# A nanobody against a Parcubacteria Nudix hydrolase domain

The target is a Nudix hydrolase domain-containing protein from the Parcubacteria group, and the sequence used here may be just one domain of it. The binder is a 117-residue nanobody.

Target sequence: MENKVSAATFIIIRPDRTILMQKRDDGRGKKIPYPNKWCFPGGAKEDYDKNYVDCVIREAMEEYDLKLKKEDCRLIHVYSHDYTENDHVFLCQIDENQEPMIREGAGMEWMKINKIKKLGPGLAWVQNEIISELEKNLK

Starting nanobody: QVQLVESGGGLVQAGGSLRLSCAASGITDNILLMAWYRQDPGKQRALVARIVTPDSLKYDDSVKGRFTISRDNAKNTVHLQMNSLKPEDTAVYYCNARLFDTTEDYWGQGTQVTVSS

Predicted complex (target, then binder):
Amino acid sequence: MENKVSAATFIIIRPDRTILMQKRDDGRGKKIPYPNKWCFPGGAKEDYDKNYVDCVIREAMEEYDLKLKKEDCRLIHVYSHDYTENDHVFLCQIDENQEPMIREGAGMEWMKINKIKKLGPGLAWVQNEIISELEKNLK
Amino acid sequence: QVQLVESGGGLVQAGGSLRLSCAASGITDNILLMAWYRQDPGKQRALVARIVTPDSLKYDDSVKGRFTISRDNAKNTVHLQMNSLKPEDTAVYYCNARLFDTTEDYWGQGTQVTVSS
């Protein structure tokens, strides 16, 4: 039996069209998937999340102290992979000059889409799956 | 329509304890988070403690190890257990809640905590 979780991914974009990317840590001595790779933020859906957009709102607050509005989050893709099922990918605009505060981790950076596309092997494999959908939604 | 009512404030000697409670009513959706803020005269409210889930807590550095936030979702209630109180903890303490359905913060009217030396 596979140990897959339902999850949501959220792509946070500012008015200057920069997108929040998070760098995964090195696992701190444990083997983890895609150590030191860039990815979009995300998290597992929990029972108290009524739906996937509520999962996004909760995870953004927990991980970054970011307030997201449901009306500013748009579903752009749904997919599954080895560790998740029905990963719902949202594009989330922030209307305020909010500065995220990350929990522990290797870091974060605001990137334009062209930089994200050039990350190549620096990008976690699962994140390559969503870049073409993201570009369609940026027009 | 959403109302937050704080209780448990008062006067206590340094080293003592208080337990603040806040009950939310008029709730039409799940509560995303509950929190306690403090306000000093002439300043903006500052976060003291926040709870999203029992595993997702945030504390101001000055209260870590002394204060404990907890939440009872069945009663829509948040508590702040305040131990080892210091005179510097003297302030008006406000309950805060945010629902999943709204981007606005809801606030109580505040409860005074006074810690004498």

The site on the target includes the helical residues Asp54, Ile57, Arg58, Met61, Glu62 and Lys70, together with the loop residues Tyr48, Lys50, Asp65, Lys67 and Lys69. The nanobody meets it with all three binding loops, CDR1, CDR2 and CDR3. Residues are numbered sequentially along each chain, not by an antibody scheme.

Every structure and binding outcome here comes from computation, not measurement. Each variant is made from the best design so far and compared with it.

## Charged and nonpolar contacts across the three loops

The first replacement is Arg98 to Glu in the binder's CDR3. The arginine lies against the target's Lys67, bringing two positive charges together. The variant's predicted association with the target is on par with that of the starting design, which is retained. Glu98 does form a salt bridge with Lys67, but the cost of partly shielding two charges from water may cancel the benefit.

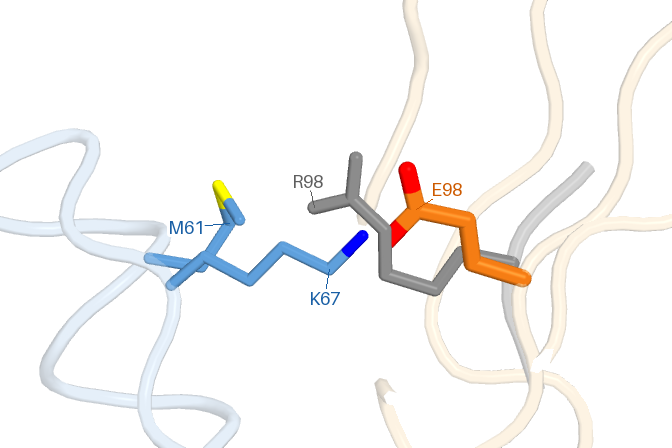
Arg98 to Glu beside the target's Met61 and Lys67, with the old side chain in gray, the new one in orange and target residues in blue. Here and below, any dashes link polar atoms that lie close in one sampled model; the text follows the consensus of the predictions, so the two can differ.

The next variant combines Leu33 to Val, Ser56 to Arg and Asp101 to Ala. These binder residues originally contact the target's Met61, Glu62 and, faintly, Lys70, respectively. The variant is predicted to engage the target much less tightly than the best design so far, and is dropped. Its position on the target is uncertain, and no single replacement can be held responsible.

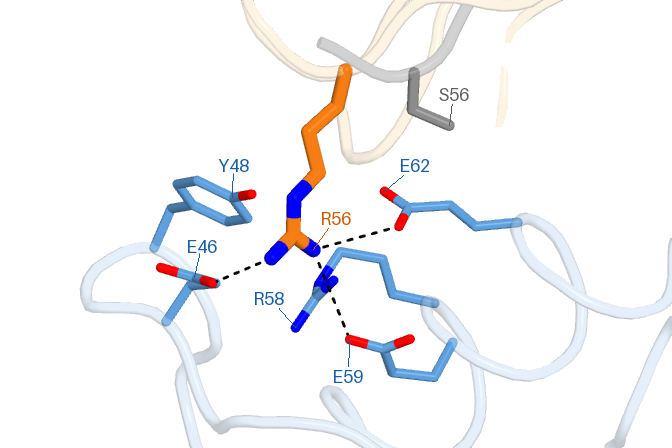
Ser56 to Arg, shown with the target's Tyr48, Arg58, Glu59 and Glu62.

Arg50 to Gly removes a CDR2 side chain that rests on the target's Met61 and forms a salt bridge with its Asp65. Predicted binding falls sharply, so Arg50 stays. No reliable complex emerges, plausibly because glycine gives up both the nonpolar stem and the charged tip.

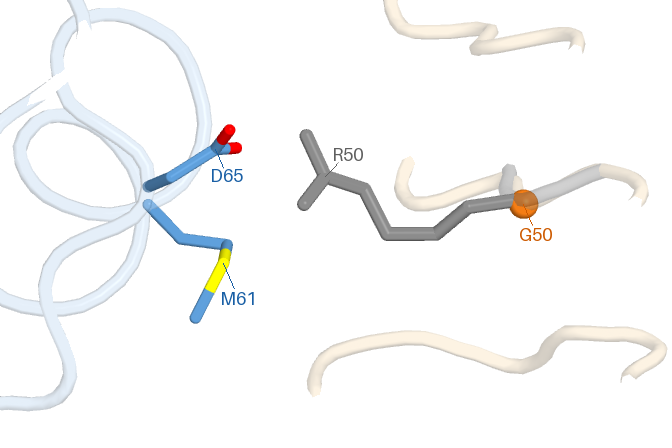
Arg50 to Gly, overlaid on the earlier design's pose, with the target's Met61 and Asp65.

In CDR1, Leu32 to Ser changes a residue that lies against the target's Arg58. This variant is expected to be a far worse binder and is set aside. Its binding mode is unresolved. An arginine has a hydrocarbon stem that leucine can cover, and a small polar serine probably cannot do the same.

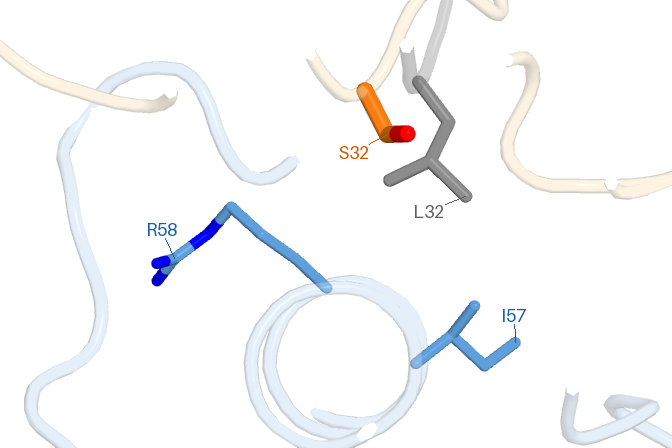
Leu32 to Ser near the target's Ile57 and Arg58.

Lys58 to Gly, in CDR2, removes the binder's other salt bridge to the target's Asp65. Predicted association is disfavored relative to the best design so far, and the lysine is kept. The complex is again poorly defined, but the penalty is less severe than for glycine at binder position 50, perhaps because the lysine supplies a charge pair without also covering Met61.

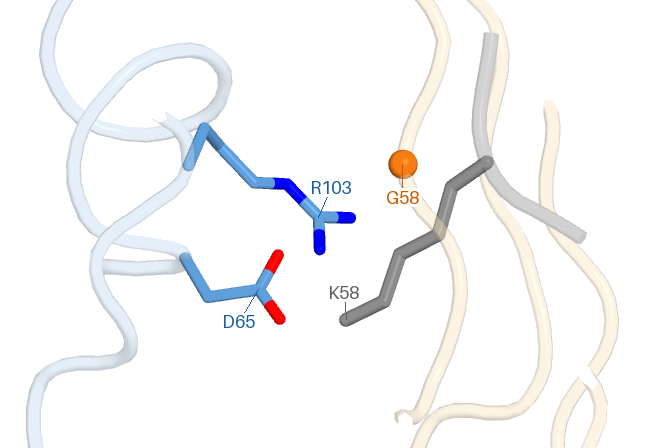
The binder's Lys58 to Gly, with the target's Asp65 and Arg103.

Leu32 to Tyr, Arg50 to Phe and Thr53 to Lys come together. The original residues meet the target at Arg58, at Met61 and Asp65, and at Tyr48, respectively. The modelled engagement is much weaker, and none of the three is kept. Phenylalanine cannot make the salt bridge to Asp65, but with three changes and no dependable structure, the loss cannot be apportioned.

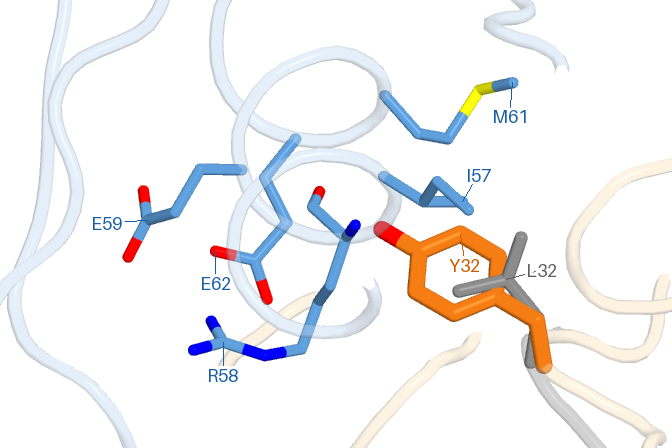
Leu32 to Tyr, superimposed on the earlier design's pose, with the target's Ile57, Arg58, Met61 and Glu62.

## CDR1 and CDR3 along the target's helical surface

Leu33 to Pro alters the CDR1 residue that touches the target's Met61. The variant shows greatly reduced predicted binding and is discarded. It has no settled placement on the target. Proline has less reach than leucine and restricts the backbone, so either lost contact or a distorted loop could be at work.

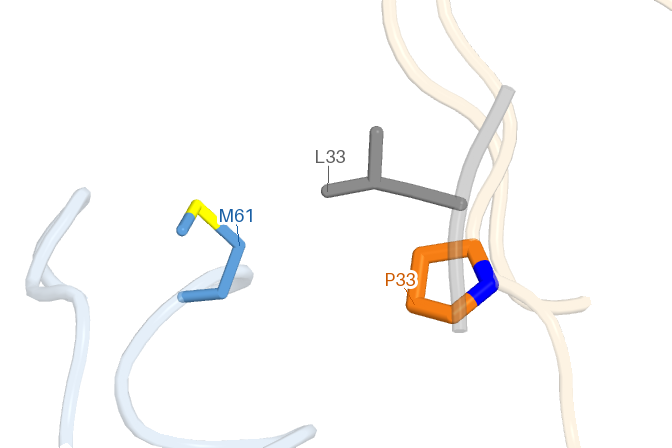
Leu33 to Pro beside the target's Met61.

Leu32 to Ile exchanges the binder residue lying on the target's Arg58 for its isomer. The variant is predicted to be a much worse binder, so leucine remains. No trustworthy structure shows why. Isoleucine is just as large and nonpolar but branches closer to the backbone, which, alongside the serine result, suggests that this position needs a particular shape.

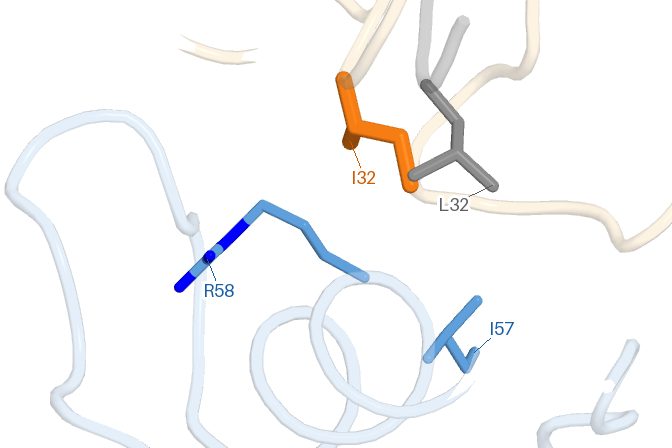
Leu32 to Ile with the target's Ile57 and Arg58.

Asp101 to Arg reverses the charge of a CDR3 residue that only grazes the target's Lys70. Computed association is strongly disfavored, and the replacement is rejected. The variant cannot be placed with confidence, and so slight an original contact hardly explains the loss. A long positive side chain may be repelled by the lysine, or the aspartate may help shape its own loop.

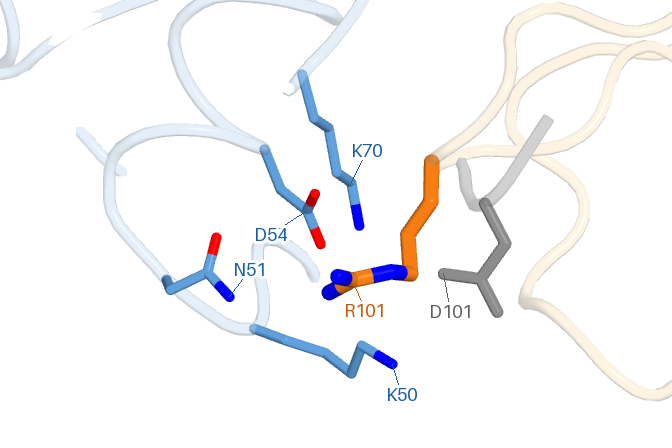
Asp101 to Arg, laid onto the earlier design's pose, with the target's Lys50, Asn51, Asp54 and Lys70.

Another variant carries Asn30 to Gln, Thr53 to Asn and Thr103 to Ala. The binder's Asn30 brushes the target's Tyr48 and Lys50, while Thr53 sits against Tyr48 and Thr103 against Lys69. It is predicted to engage the target far less tightly and goes no further. Both threonine replacements give up some side-chain surface suited to packing, but the uncertain complex does not reveal which change matters.

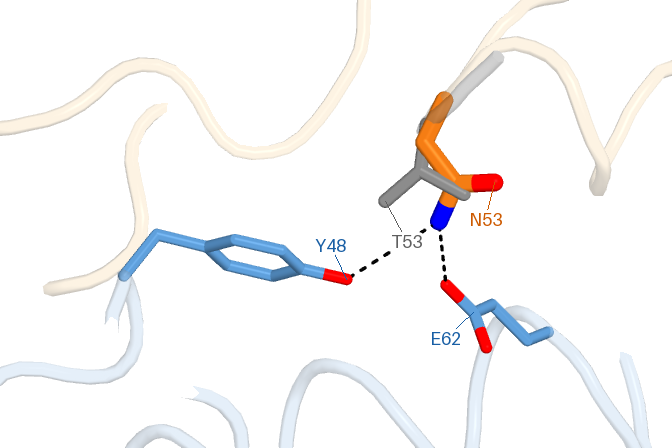
Thr53 to Asn near the target's Tyr48 and Glu62.

## The contacts with Asp54 and Asp65

Arg50 to His changes the binder residue that spans the target's Met61 and Asp65. Predicted binding is greatly reduced, and arginine is retained. The model finds no convincing arrangement for the pair. Histidine is shorter and mostly uncharged at neutral pH, so it probably cannot sustain the salt bridge.

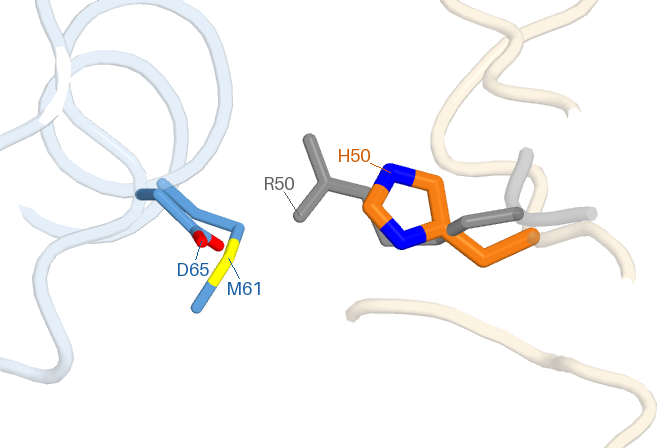
Arg50 to His with the target's Met61 and Asp65.

Phe100 to Trp enlarges the CDR3 ring that lies against the target's Asp54. The variant is expected to be a far worse binder and is not carried forward. With its placement in doubt, one can only infer that the larger double ring fits the available space poorly.

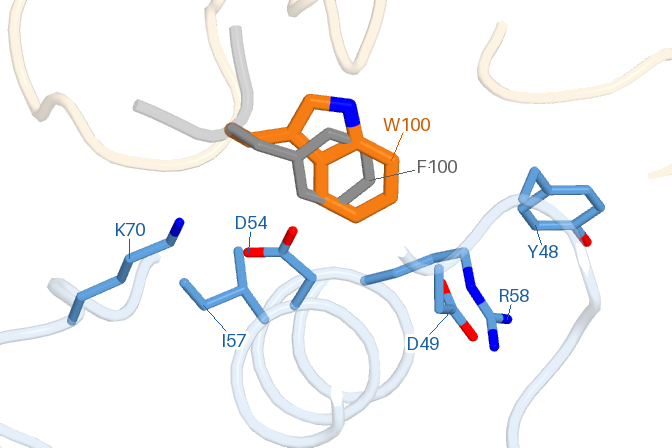
Phe100 to Trp among the target's Asp54, Ile57, Arg58 and Lys70.

Lys58 to Val, Phe100 to Leu and Asp105 to Glu are tried together. The binder's Lys58 pairs with the target's Asp65, Phe100 contacts Asp54, and Asp105 pairs with Lys67. Predicted association is heavily disfavored, and all three are dropped. The variant loses a positive charge and a flat ring and lengthens an acid, but it yields no reliable geometry, and these effects cannot be separated.

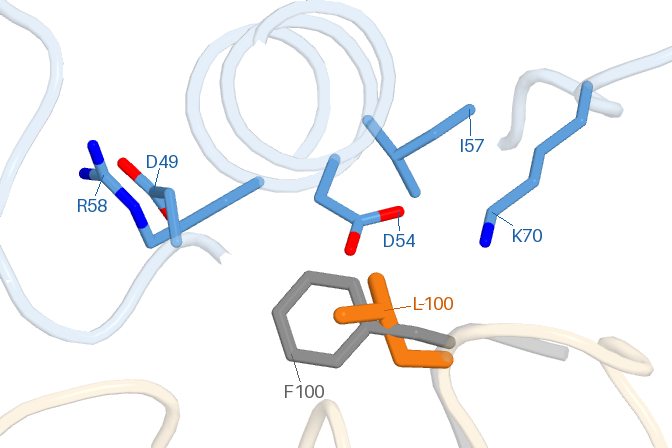
Phe100 to Leu with the target's Asp54, Ile57, Arg58 and Lys70.

Phe100 to Glu puts an acid where the binder's ring meets the target's Asp54. The variant is modelled as engaging much less tightly, so phenylalanine stays. Its docking is uncertain, though repulsion from Asp54 and loss of nonpolar surface are both plausible. Given the tryptophan result, the position seems sensitive to size as well as chemistry.

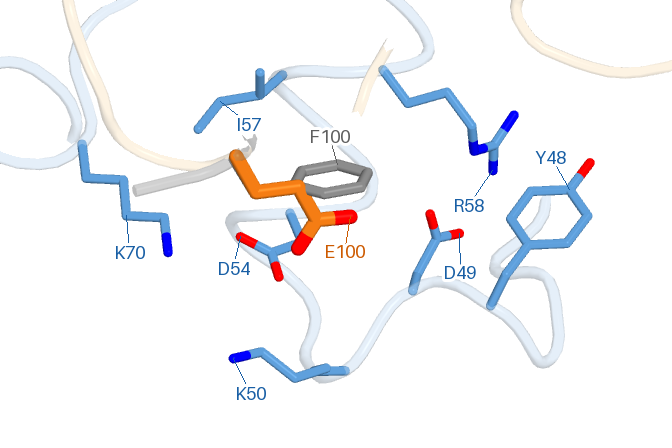
Phe100 to Glu, overlaid on the earlier design's pose, with the target's Asp54, Ile57, Arg58 and Lys70.

Arg50 to Lys keeps a positive charge on the binder residue that contacts the target's Met61 and Asp65. The variant shows much weaker predicted binding and no well-defined complex, leaving the starting design in place. Charge alone is evidently not enough. The glycine, histidine and lysine results all fit a need for arginine's reach and its broad, hydrogen-bonding tip.

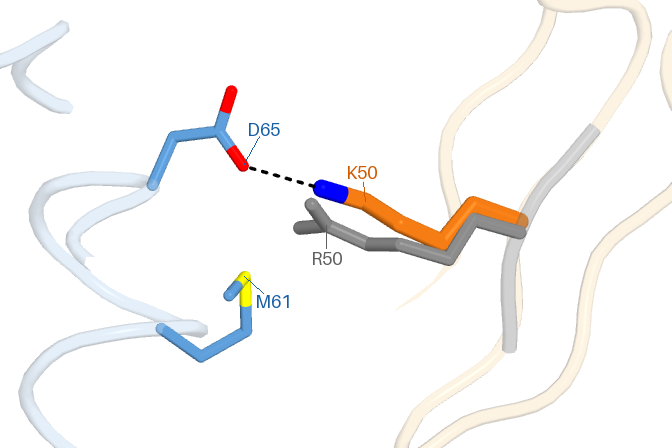
The binder's Arg50 to Lys beside the target's Met61 and Asp65.

## The contacts with Tyr48, Glu62 and Lys67

Val52 to Ile, Thr53 to Ile and Pro54 to Thr change three consecutive CDR2 residues. Val52 touches the target's Arg58 and Glu62, Thr53 touches Tyr48, and Pro54 makes no consistent contact. The variant is predicted to be a better binder and becomes the best design so far, with all three replacements carried forward.

Ile52 now lies against the target's Met61 and Glu62, and Ile53 against Tyr48. Thr54 contacts the target's Arg58 and hydrogen-bonds to Glu62. Elsewhere, the binder's Lys75 gains a hydrogen bond to Tyr48, while its Asp101 comes close to the like-charged Asp54 of the target. More nonpolar surface and new hydrogen bonds probably account for the gain, but it belongs to the three replacements as a set.

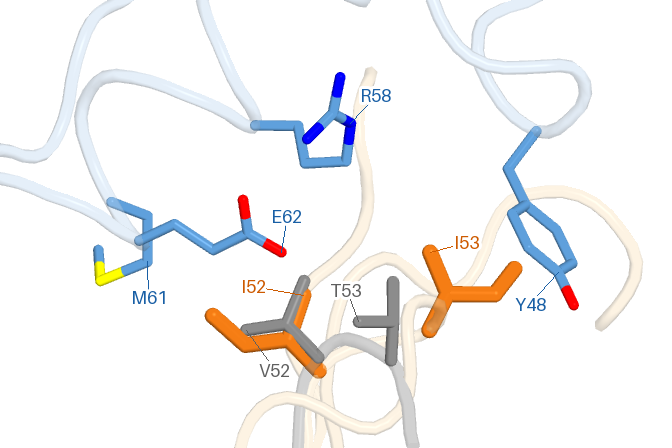
Val52 to Ile and Thr53 to Ile with the target's Tyr48, Arg58, Met61 and Glu62.

On this new background, Ser56 to Phe replaces a small CDR2 residue that sits against the target's Glu62. Computed association is strongly disfavored relative to the best design so far, and serine is kept. The complex is not reliably defined. A bulky ring may crowd the glutamate and screen it from water while offering it no hydrogen bond.

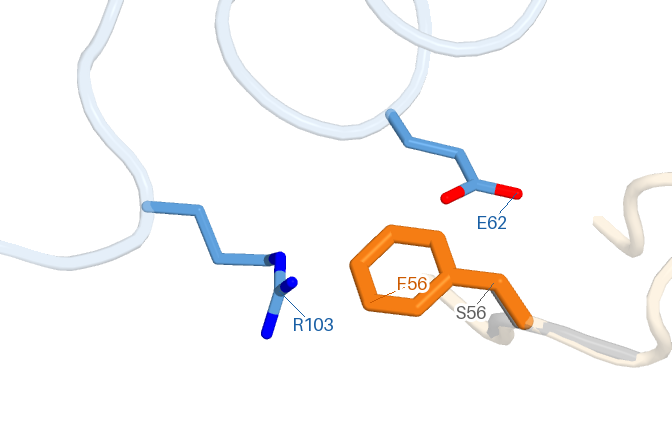
Ser56 to Phe near the target's Glu62 and Arg103.

Arg98 to Phe places an aromatic ring where the binder's arginine lies against the like-charged Lys67 of the target. The variant is predicted to engage the target more tightly than the best design so far, and takes its place.

Phe98 keeps the contact with Lys67 without the repulsion. The binder's Leu32 also gains contacts with the target's Ile57 and Met61, and Asp29 forms a salt bridge with Lys50, as it does in the starting design. In exchange, the binder loses the contacts of Thr54 with Arg58 and Ser56 with Glu62, and the hydrogen bond from Lys75 to Tyr48. Since glutamate at this position makes no clear difference, albeit on the starting background, the gain probably owes more to nonpolar packing and a resettled interface than to relief of repulsion alone.

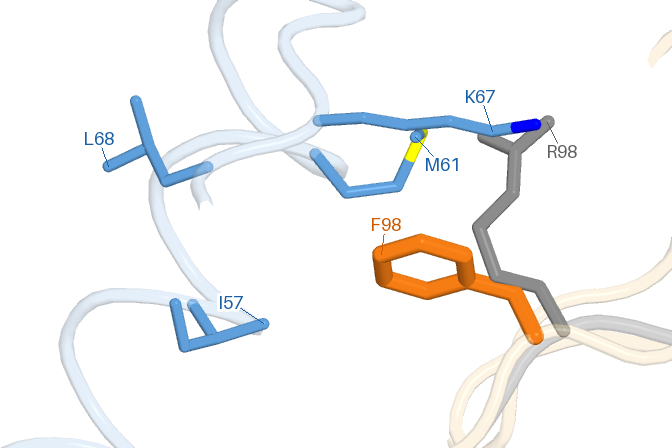
Arg98 to Phe with the target's Ile57, Met61, Lys67 and Leu68.

## The resulting interface

The best design overall carries Val52 to Ile, Thr53 to Ile, Pro54 to Thr and Arg98 to Phe. It is predicted to bind far better than the starting nanobody, although confidence in the modelled interface is only moderate.

Final nanobody: QVQLVESGGGLVQAGGSLRLSCAASGITDNILLMAWYRQDPGKQRALVARIIITDSLKYDDSVKGRFTISRDNAKNTVHLQMNSLKPEDTAVYYCNAFLFDTTEDYWGQGTQVTVSS

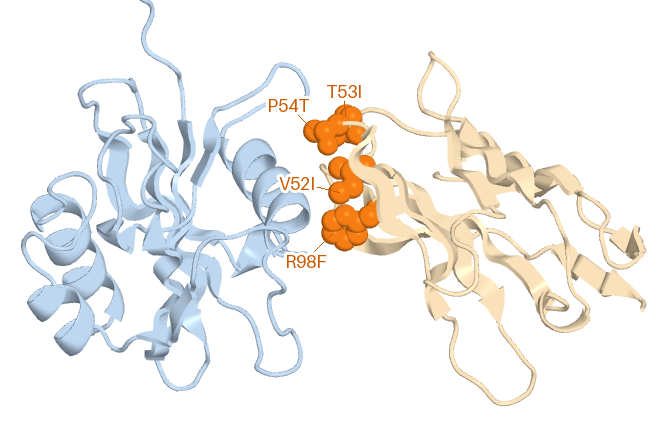
The whole final complex, with the target in pale blue, the binder in pale orange and the side chains that differ from the start as orange spheres.

The predictions favor a binder that covers the target's Ile57, Arg58 and Met61 with closely fitting nonpolar side chains. The binder's Leu32 touches all three, Leu33 adds to the cover on Met61, and Phe100 lies across the target's Asp54, Ile57 and Arg58. In CDR2, the favored set is Ile52 on Met61 and Glu62, Ile53 on Tyr48, and Thr54 hydrogen-bonding to Glu62. In CDR3, an aromatic residue at position 98 suits the target's Lys67.

Around this center, the favored design matches the target's charges. The binder's Arg50 and Lys58 both pair with Asp65, and position 50 appears to need arginine specifically. The binder's Asp29, Glu104 and Asp105 pair with the target's Lys50, Lys69 and Lys67, and Thr103 hydrogen-bonds to the backbone of Lys70, though none of these four is tested alone.

The predictions argue against removing either partner of the target's Asp65, and against proline at binder position 33, a bulky ring at 56, an acid at 100 or arginine at 101. They also caution against assuming that similar side chains are interchangeable, since Leu32 to Ile, Arg50 to Lys and Phe100 to Trp each carry a large predicted cost.